The starting design is a 124-residue nanobody modelled against a 3-hydroxyacyl-[acyl-carrier-protein] dehydratase from Aureispira, or possibly one domain of it. Every structure and binding outcome here comes from computation rather than measurement.

Target sequence: MLQGDFFSLTQQNITENTIDSQISLMVDHSIYQGHFPQQPVVPGVCMMQILAELTTEALGKKVRLKKAQQVKFLIPIVPQKNPDLQVKIKYATNDNGTLKITGSIHSEELTFFKFKGTLA

Starting nanobody: EVQLVESGGGLVRAGGSLRLSCAASLRSSSLVIMPMGWFRQDPGKEREFVAAIWWDSDYTSYPDSVKGRFTISKDNARNAVYLQMNNLKPEDTAVYYCAVHVVDLEVAENYVYWGQGTQVTVSS

A model of the two together, with the target as the first chain:
Amino acid sequence: MLQGDFFSLTQQNITENTIDSQISLMVDHSIYQGHFPQQPVVPGVCMMQILAELTTEALGKKVRLKKAQQVKFLIPIVPQKNPDLQVKIKYATNDNGTLKITGSIHSEELTFFKFKGTLA
Amino acid sequence: EVQLVESGGGLVRAGGSLRLSCAASLRSSSLVIMPMGWFRQDPGKEREFVAAIWWDSDYTSYPDSVKGRFTISKDNARNAVYLQMNNLKPEDTAVYYCAVHVVDLEVAENYVYWGQGTQVTVSS
């Protein structure tokens, strides 16, 4: 679970089937001593996990990543440069009860990450 | 699995140019390239970041030591990156390693793969 350890949720609003969240990264987290030397960036799997956790928080039910249909890593999230992020999630319920989502992570006019997939 | 094949190194005089190439072979459709790029290493020193390009955009990153002299580019269809190195200095002498950061969507893991390295030698 990343919330409370890797990031904190500072604000969340739901309008229709859109979840808008503001989060703050824990910029000193040990995960940033990671795989790409001298480049402390948010790992790709963490970005997907953030979407699942924010959806769980907003909807009040536990959901996990089931399928990643489209994933785009556009700009590195460097925690010291962009510790405060906006996350937008649009969701719809499939016939089988799973959630189809589109998600993105932003700071002001920059888009870092885009995702399309299924949570259950 | 990912396999990287590097080429383009060699010996060049100061002020000269070289172009490095690296192609990645991705063995699974569940692997997504995040960035791909180049690092370099002198004997007895830590590996130094040189350049990276993000696969789903045109975003590039360089340290100040090479900014303005080196240019990274890519060919998404060939899973390849290129490093154009201009105005080379003796300090640029190193083994250059291609690297790729992938996310495996099936197991939700990050992996970094490295090439075997190619020697660049810049004589005074």
């Amino acid at each position: 679970m990343l919330q409370g350890d890797f990031f904190s949720l500072t604000q969340q609003n739901i309008t229709e089937n859109t979840i808008d969240s503001q989060i703050s990264l824990m910029v000193d987290h040990s995960i940033y001593q990671g795989h790409f030397p001298q480049q402390p960036v948010v790992p790709g799997v963490c970005m997907m996990q953030i979407l699942a956790e924010l959806t769980t928080e907003a909807l009040g039910k536990k959901v996990r990543l089931k399928k990643a249909q489209q994933v785009k890593f556009l700009i590195p999230i460097v925690p010291q440069k962009n510790p405060d992020l906006q996350v937008k999630i649009k969701y719809a319920t499939n016939d089988n009860g799973t959630l189809k989502i589109t998600g993105s992570i932003h700071s002001e006019e920059l888009t870092f990450f885009k995702f399309k997939g299924t949570l259950a | 699995e990912v396999q990287l094949v590097e080429s383009g190194g060699g010996l060049v005089r100061a002020g000269g140019s070289l172009r490095l190439s690296c192609a990645a072979s991705l063995r699974s459709s569940s692997l997504v390239i995040m960035p791909m790029g180049w690092f370099r290493q002198d004997p007895g020193k830590e590996r130094e970041f040189v350049a990276a390009i993000w696969w789903d955009s045109d975003y590039t990153s360089y340290p100040d030591s090479v900014k303005g002299r080196f240019t990274i580019s890519k060919d998404n269809a060939r899973n390849a990156v290129y490093l154009q190195m201009n105005n080379l200095k003796p300090e640029d002498t190193a083994v250059y390693y291609c690297a790729v950061h992938v996310v495996d969507l099936e197991v939700a893991e990050n992996y970094v793969y490295w090439g075997q390295g190619t020697q660049v030698t810049v004589s005074s």

Residues are numbered sequentially along each chain, without an antibody numbering scheme. The nanobody's CDR2 loop lies along the target's K72 to P76, where a strand runs into a loop. CDR1 touches the target's F73 and F36, CDR3 reaches a helix carrying G44, V45 and M48, and framework residues meet the target loop from F36 to Q39.

Each variant is built on, and compared with, the best design so far, called the reference. Changes are always to the binder.

## Position 103 in CDR3

Problem: After V103Y, how well does this binder bind?

Solution: Probably less well than before, according to the prediction. Valine rests against the target's G44 and F73. Tyrosine keeps F73 and trades G44 for V45 and M48, while the binder's L105 loses the target's M48 and A68. Binder N110 swaps its side-on contact with V45 for a backbone hydrogen bond. The large ring seems to gain ground at its neighbours' expense, and valine stays.

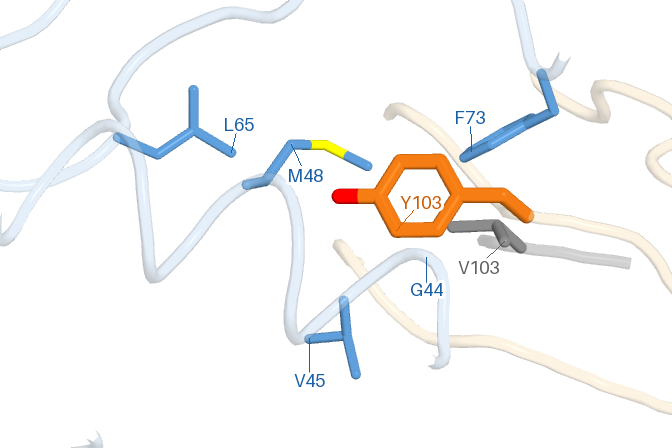
V103Y near the target's G44, V45, M48 and F73, with the old side chain gray, the new one orange and target residues blue. Each close-up shows one of several predicted models, with close polar atoms joined by dashes; the text follows the consensus of the predictions, so the two can differ.

## Position 57 in CDR2

Problem: Does S57A render the binder less effective at binding the target?

Solution: Yes, it is predicted to be less effective. Serine both touches the target's L74 and hydrogen-bonds to its backbone. Alanine still touches it but has no hydroxyl for the bond, and the binder's W54 also loses L74. A new bond from binder N110 to the target's V45 backbone apparently cannot compensate, so serine stays.

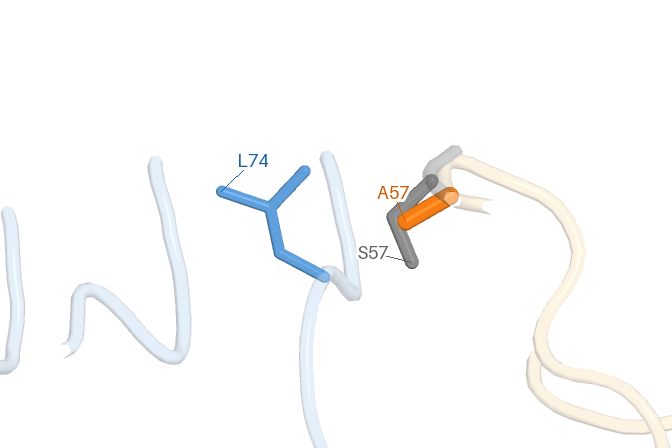
S57A beside the target's L74.

## Positions 54 and 110

Problem: True or false: W54L with N110M makes the nanobody a weaker binder.

Solution: True, it is predicted to become far weaker. In the reference, CDR2's tryptophan covers the target's F73, L74 and P76, and CDR3's asparagine touches V45. The variant cannot be placed reliably on the target, so there are no new contacts to read. Either change could be responsible, and neither is kept.

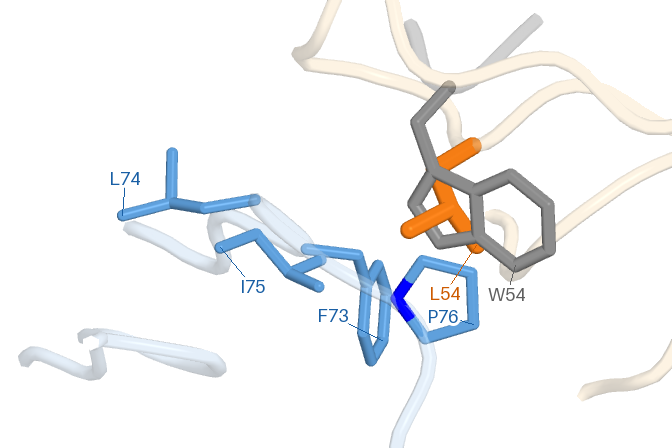
W54L with the target's F73, L74, I75 and P76.

## Position 59 in CDR2

Problem: Is binding impaired by Y59R?

Solution: Yes, predicted binding is severely impaired. Tyrosine lies against the target's I75 and P76, and with arginine no dependable binding position emerges. A flexible, charged side chain is plausibly a poor substitute for a flat ring on this nonpolar loop. The change is dropped.

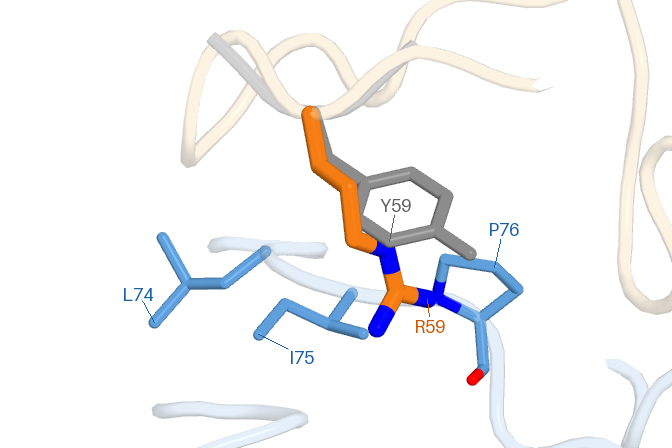
Y59R near the target's L74, I75 and P76, with the variant laid onto the earlier design's pose.

## Position 99 in CDR3

Problem: If we introduced A99M, should we expect the binder to improve?

Solution: No, expect no meaningful change. Alanine only grazes the target's F36, while the longer methionine makes proper contact. Several binder residues already surround that ring, which may be why another adds little. The reference keeps alanine.

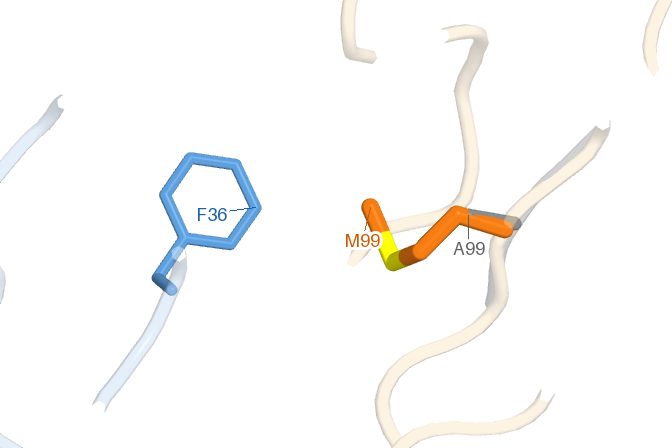
A99M beside the target's F36.

## Position 34 in CDR1

Problem: After M34W, how well does this binder bind?

Solution: The prediction is that it binds less well. Methionine touches the target's F73, and tryptophan extends this to the stretch from V41 to G44. However, the binder's framework R47 loses its backbone hydrogen bond to the target's Q38. The bulky ring may nudge the binder out of its best fit, and it is not kept.

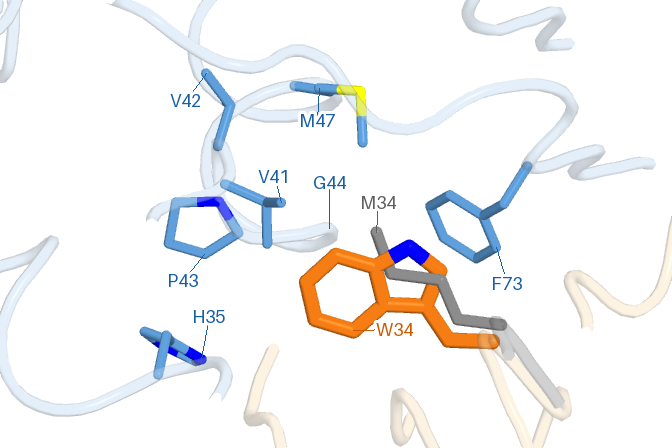
M34W with the target's V41 to G44 and F73.

## Positions 61 and 101

Problem: Do S61T and H101L together render the binder less effective?

Solution: No, it is predicted to be more effective. At CDR2 position 61, serine and threonine alike only skim the target's Q39. In CDR3, histidine touches the target's F36, whereas leucine touches H35 as well. Binder M34 also gains the target's G44. A nonpolar side chain may suit these rings better, but the two changes are not tested apart, so neither earns sole credit. Both enter the new reference.

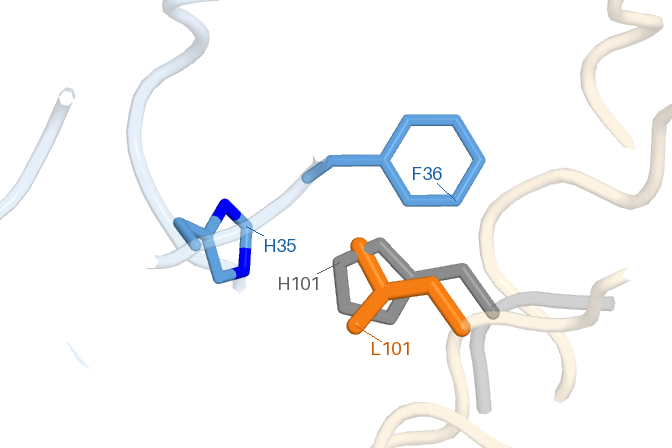
H101L beside the target's H35 and F36.

## Position 110 in CDR3

Problem: True or false: N110D makes the nanobody a weaker binder.

Solution: False, it is predicted to become stronger. Asparagine rests against the target's H35 and V45. Aspartate keeps both, adds P43, and forms hydrogen bonds to H35 and the backbone of G44 and V45, though binder M34 lets go of G44.

Those backbone groups sit at the start of a helix, where exposed NH groups welcome a negative charge. Aspartate probably caps this helix end better than its neutral counterpart, and it joins the reference.

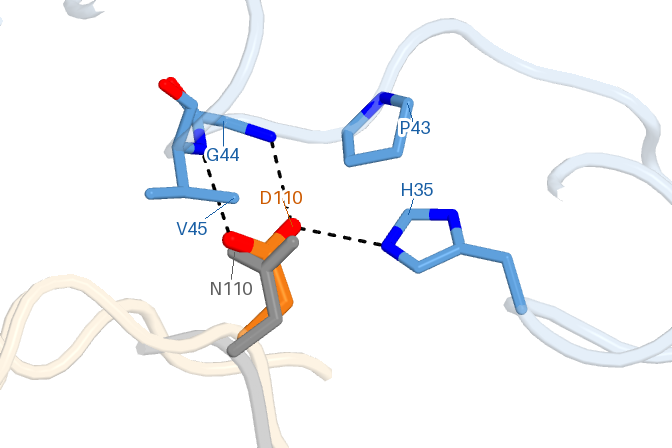
N110D with the target's H35, P43, G44 and V45.

## Position 59 revisited

Problem: Is binding impaired by Y59W?

Solution: No, predicted binding is preserved. Tryptophan lies against the target's I75 and P76 just as tyrosine does. Taken with the arginine result, this suggests that an aromatic face matters here and that a larger one offers nothing extra. Tyrosine stays.

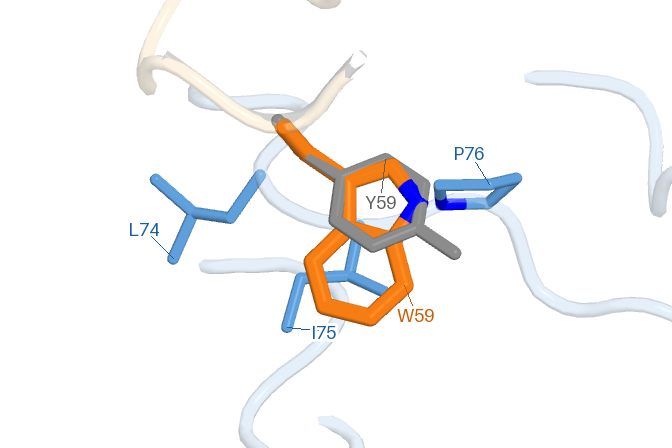
Y59W near the target's L74, I75 and P76.

## Positions 33 and 57

Problem: If we introduced I33L and S57V, should we expect the binder to improve?

Solution: No, expect a steep decline. At CDR1 position 33, both side chains merely brush the target's F73. Valine at 57 touches the target's L74 but cannot make serine's backbone hydrogen bond, and binder W54 loses L74 too. This echoes S57A, although the larger drop could come from valine's branching, from I33L or from both. Neither is kept.

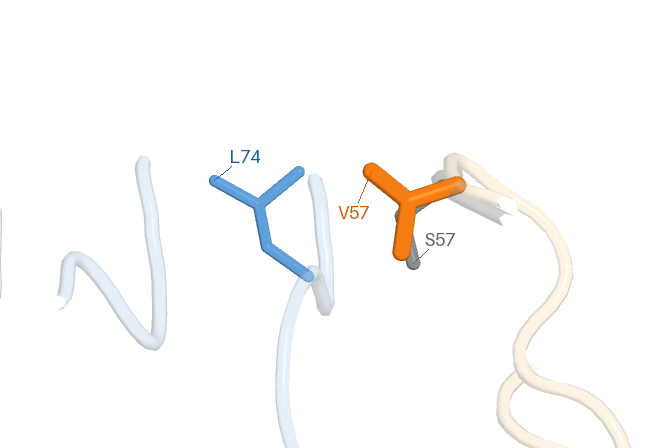
S57V beside the target's L74.

## Positions 54 and 110 revisited

Problem: After W54F and D110L, how well does this binder bind?

Solution: Probably less well, going by the model. Phenylalanine keeps the target's F73 and P76 but misses L74. Leucine gives up aspartate's hydrogen bonds for nonpolar contact with the target's G44, V45, M48 and F73.

The binder also shifts. Its M34 and V103 gain the target's V71 and its L101 gains F73, but its V32 leaves F73, and its R47 and F49 lose their backbone bonds to Q38. The lost polar anchoring is a plausible cause, though the smaller ring may contribute. Both changes are dropped.

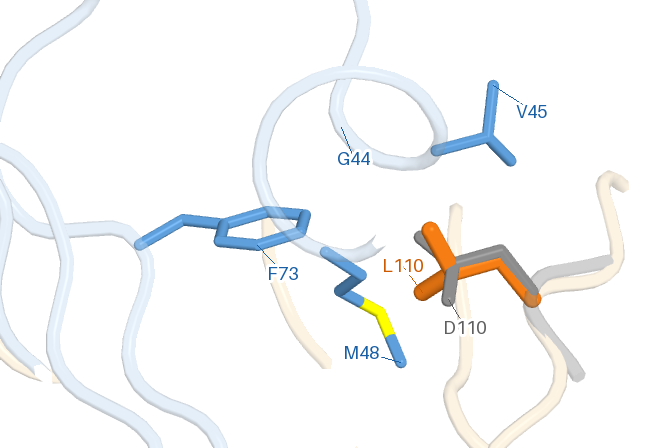
D110L with the target's G44, V45, M48 and F73, with the old binder laid onto the new pose.

## Position 109 in CDR3

Problem: Does E109S render the binder less effective?

Solution: No, it is predicted to be equally effective. Glutamate hardly reaches the target's V45, and the same goes for serine. Length and charge seem to matter little this far toward the rim, and glutamate stays.

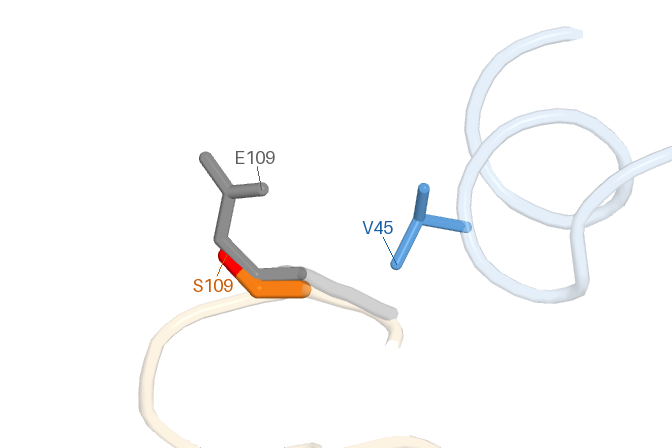
E109S near the target's V45.

## Position 32 in CDR1

Problem: True or false: V32I makes the nanobody a weaker binder.

Solution: False, its predicted binding barely shifts. Both branched, nonpolar side chains touch the target's F73. Binder M34 regains the target's G44 without evident benefit, so the reference keeps valine.

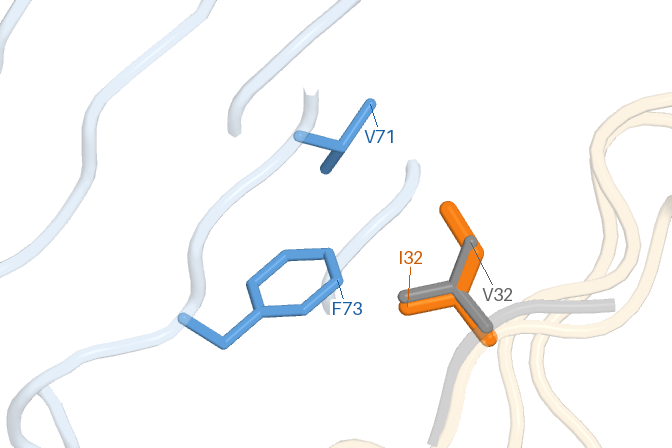
V32I near the target's V71 and F73.

## Position 108 in CDR3

Problem: Is binding impaired by A108V?

Solution: No, it holds steady in the prediction. Alanine only grazes the target's V45, whereas valine settles against V45 and L65. Meanwhile, binder V103 loses the target's G44. The modest gain and loss may cancel, and the change is not carried forward.

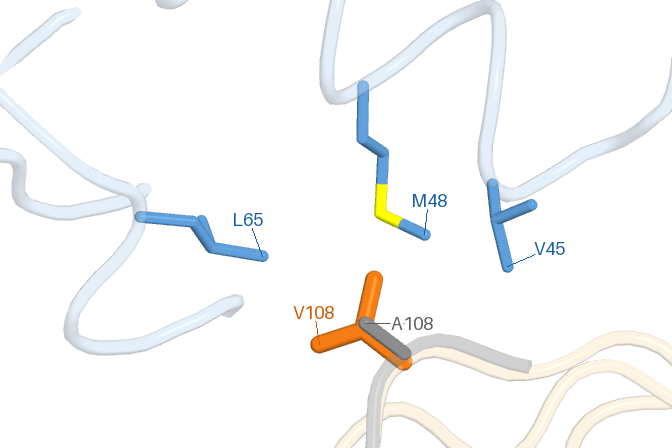
A108V with the target's V45, M48 and L65.

## Positions 34 and 108

Problem: If we introduced M34Y and A108F, should we expect the binder to improve?

Solution: No, expect about the same binding. Tyrosine keeps methionine's contact with the target's F73, adds P43, G44 and M47, and hydrogen-bonds to the V42 backbone. Phenylalanine reaches well beyond alanine, to the target's M48 and L65 to K67.

Elsewhere, binder D56 gains contact with the target's F73, but binder V32, W54 and V103 lose the target's F73, L74 and G44 respectively. This variant alone cannot tell us whether both changes are neutral or one offsets the other. The reference stands.

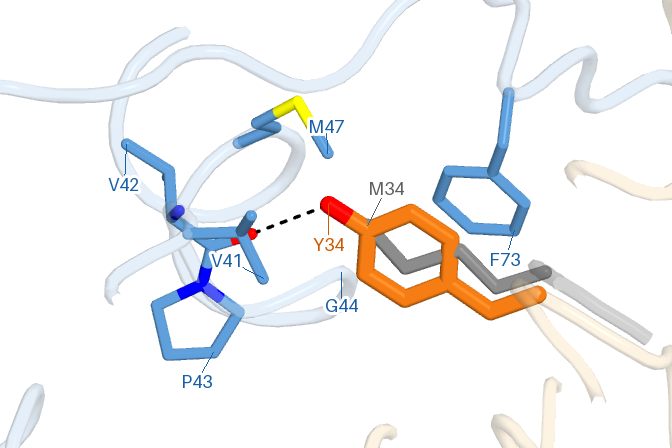
M34Y with the target's V41 to G44, M47 and F73.

## Position 54 on its own

Problem: After W54L alone, how well does this binder bind?

Solution: Far less well, the model predicts. Tryptophan spans the target's F73, L74 and P76, and with leucine the binder has no reliable placement. This change is therefore enough to cause the kind of collapse seen when it was paired with N110M. Since the variant with phenylalanine still docks, a broad aromatic face is probably what this site needs. Tryptophan stays.

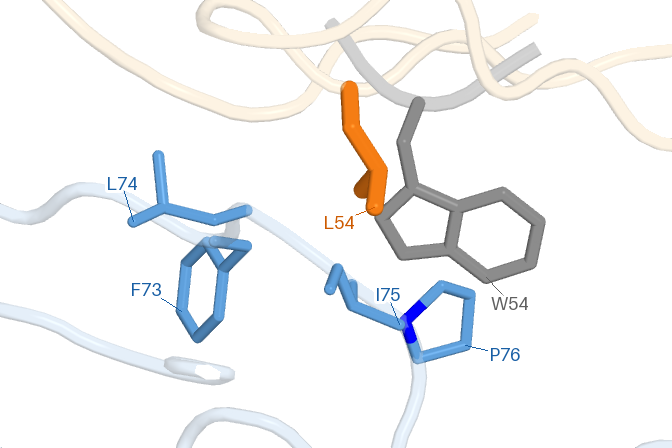
W54L beside the target's F73 to P76.

## Position 108 on its own

Problem: Does A108F alone render the binder less effective?

Solution: No, it is predicted to be more effective. Where alanine skims the target's V45, phenylalanine lies across M48 and the strand residues L65, K66 and K67. Lysines have long hydrocarbon stems, so they can offer nonpolar surface to a ring. Binder V32 loses the target's F73 and V103 loses G44, but this patch, wider than valine can cover, apparently repays the cost. The result also suggests that M34Y cancelled the benefit when the two were paired. A108F joins the reference.

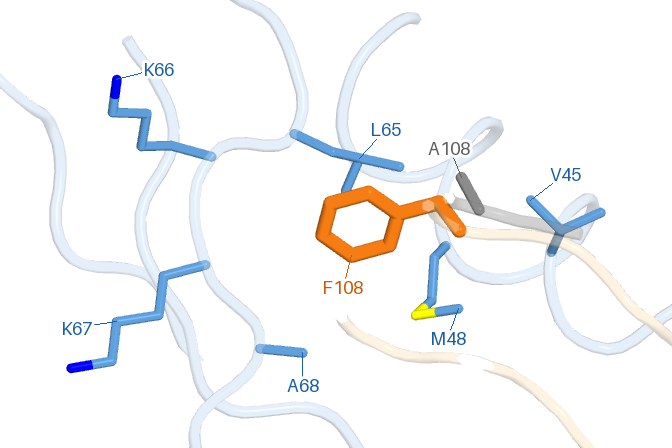
A108F with the target's V45, M48 and L65 to A68.

## The resulting design

The best design overall carries S61T, H101L, N110D and A108F. It is predicted to bind far better than the starting nanobody, and its interface is modelled with confidence.

Final nanobody: EVQLVESGGGLVRAGGSLRLSCAASLRSSSLVIMPMGWFRQDPGKEREFVAAIWWDSDYTTYPDSVKGRFTISKDNARNAVYLQMNNLKPEDTAVYYCAVLVVDLEVFEDYVYWGQGTQVTVSS

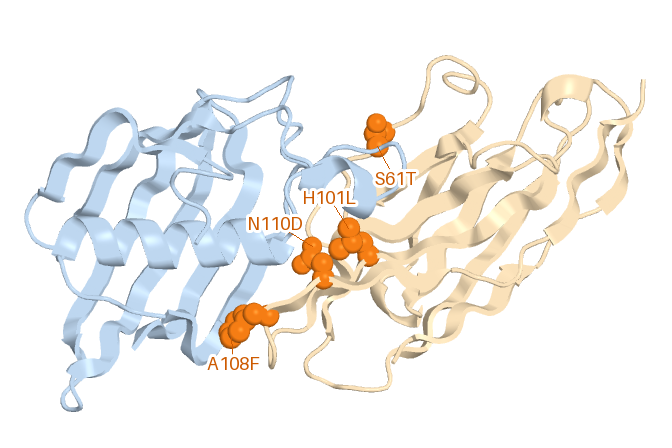
The whole final complex, with the target pale blue, the binder pale orange and side chains that differ from the start as orange spheres.

## What this target wants

Along the target's F73 to P76, the predictions favor aromatic rings at binder positions 54 and 59: tryptophan at the first, and tyrosine or tryptophan at the second. Between them, they favor serine at 57, bonded to the L74 backbone. Leucine at 54, arginine at 59 and loss of that hydroxyl all look costly.

In CDR3, they favor aspartate at 110 to meet the target's H35 and the helix end at G44 and V45, and phenylalanine at 108 to cover M48 and L65 to K67. Leucine at 101, tested only alongside T61, sits well against the target's H35 and F36. The binder's framework holds the neighbouring loop throughout the improvements, including backbone bonds to the target's Q38.

The predictions discourage large rings at binder positions 34 and 103, where added contacts come with losses elsewhere, while the changes tried at 32, 99 and 109 make little difference. Extra bulk appears to pay when it reaches fresh target surface and leaves the existing anchors in place.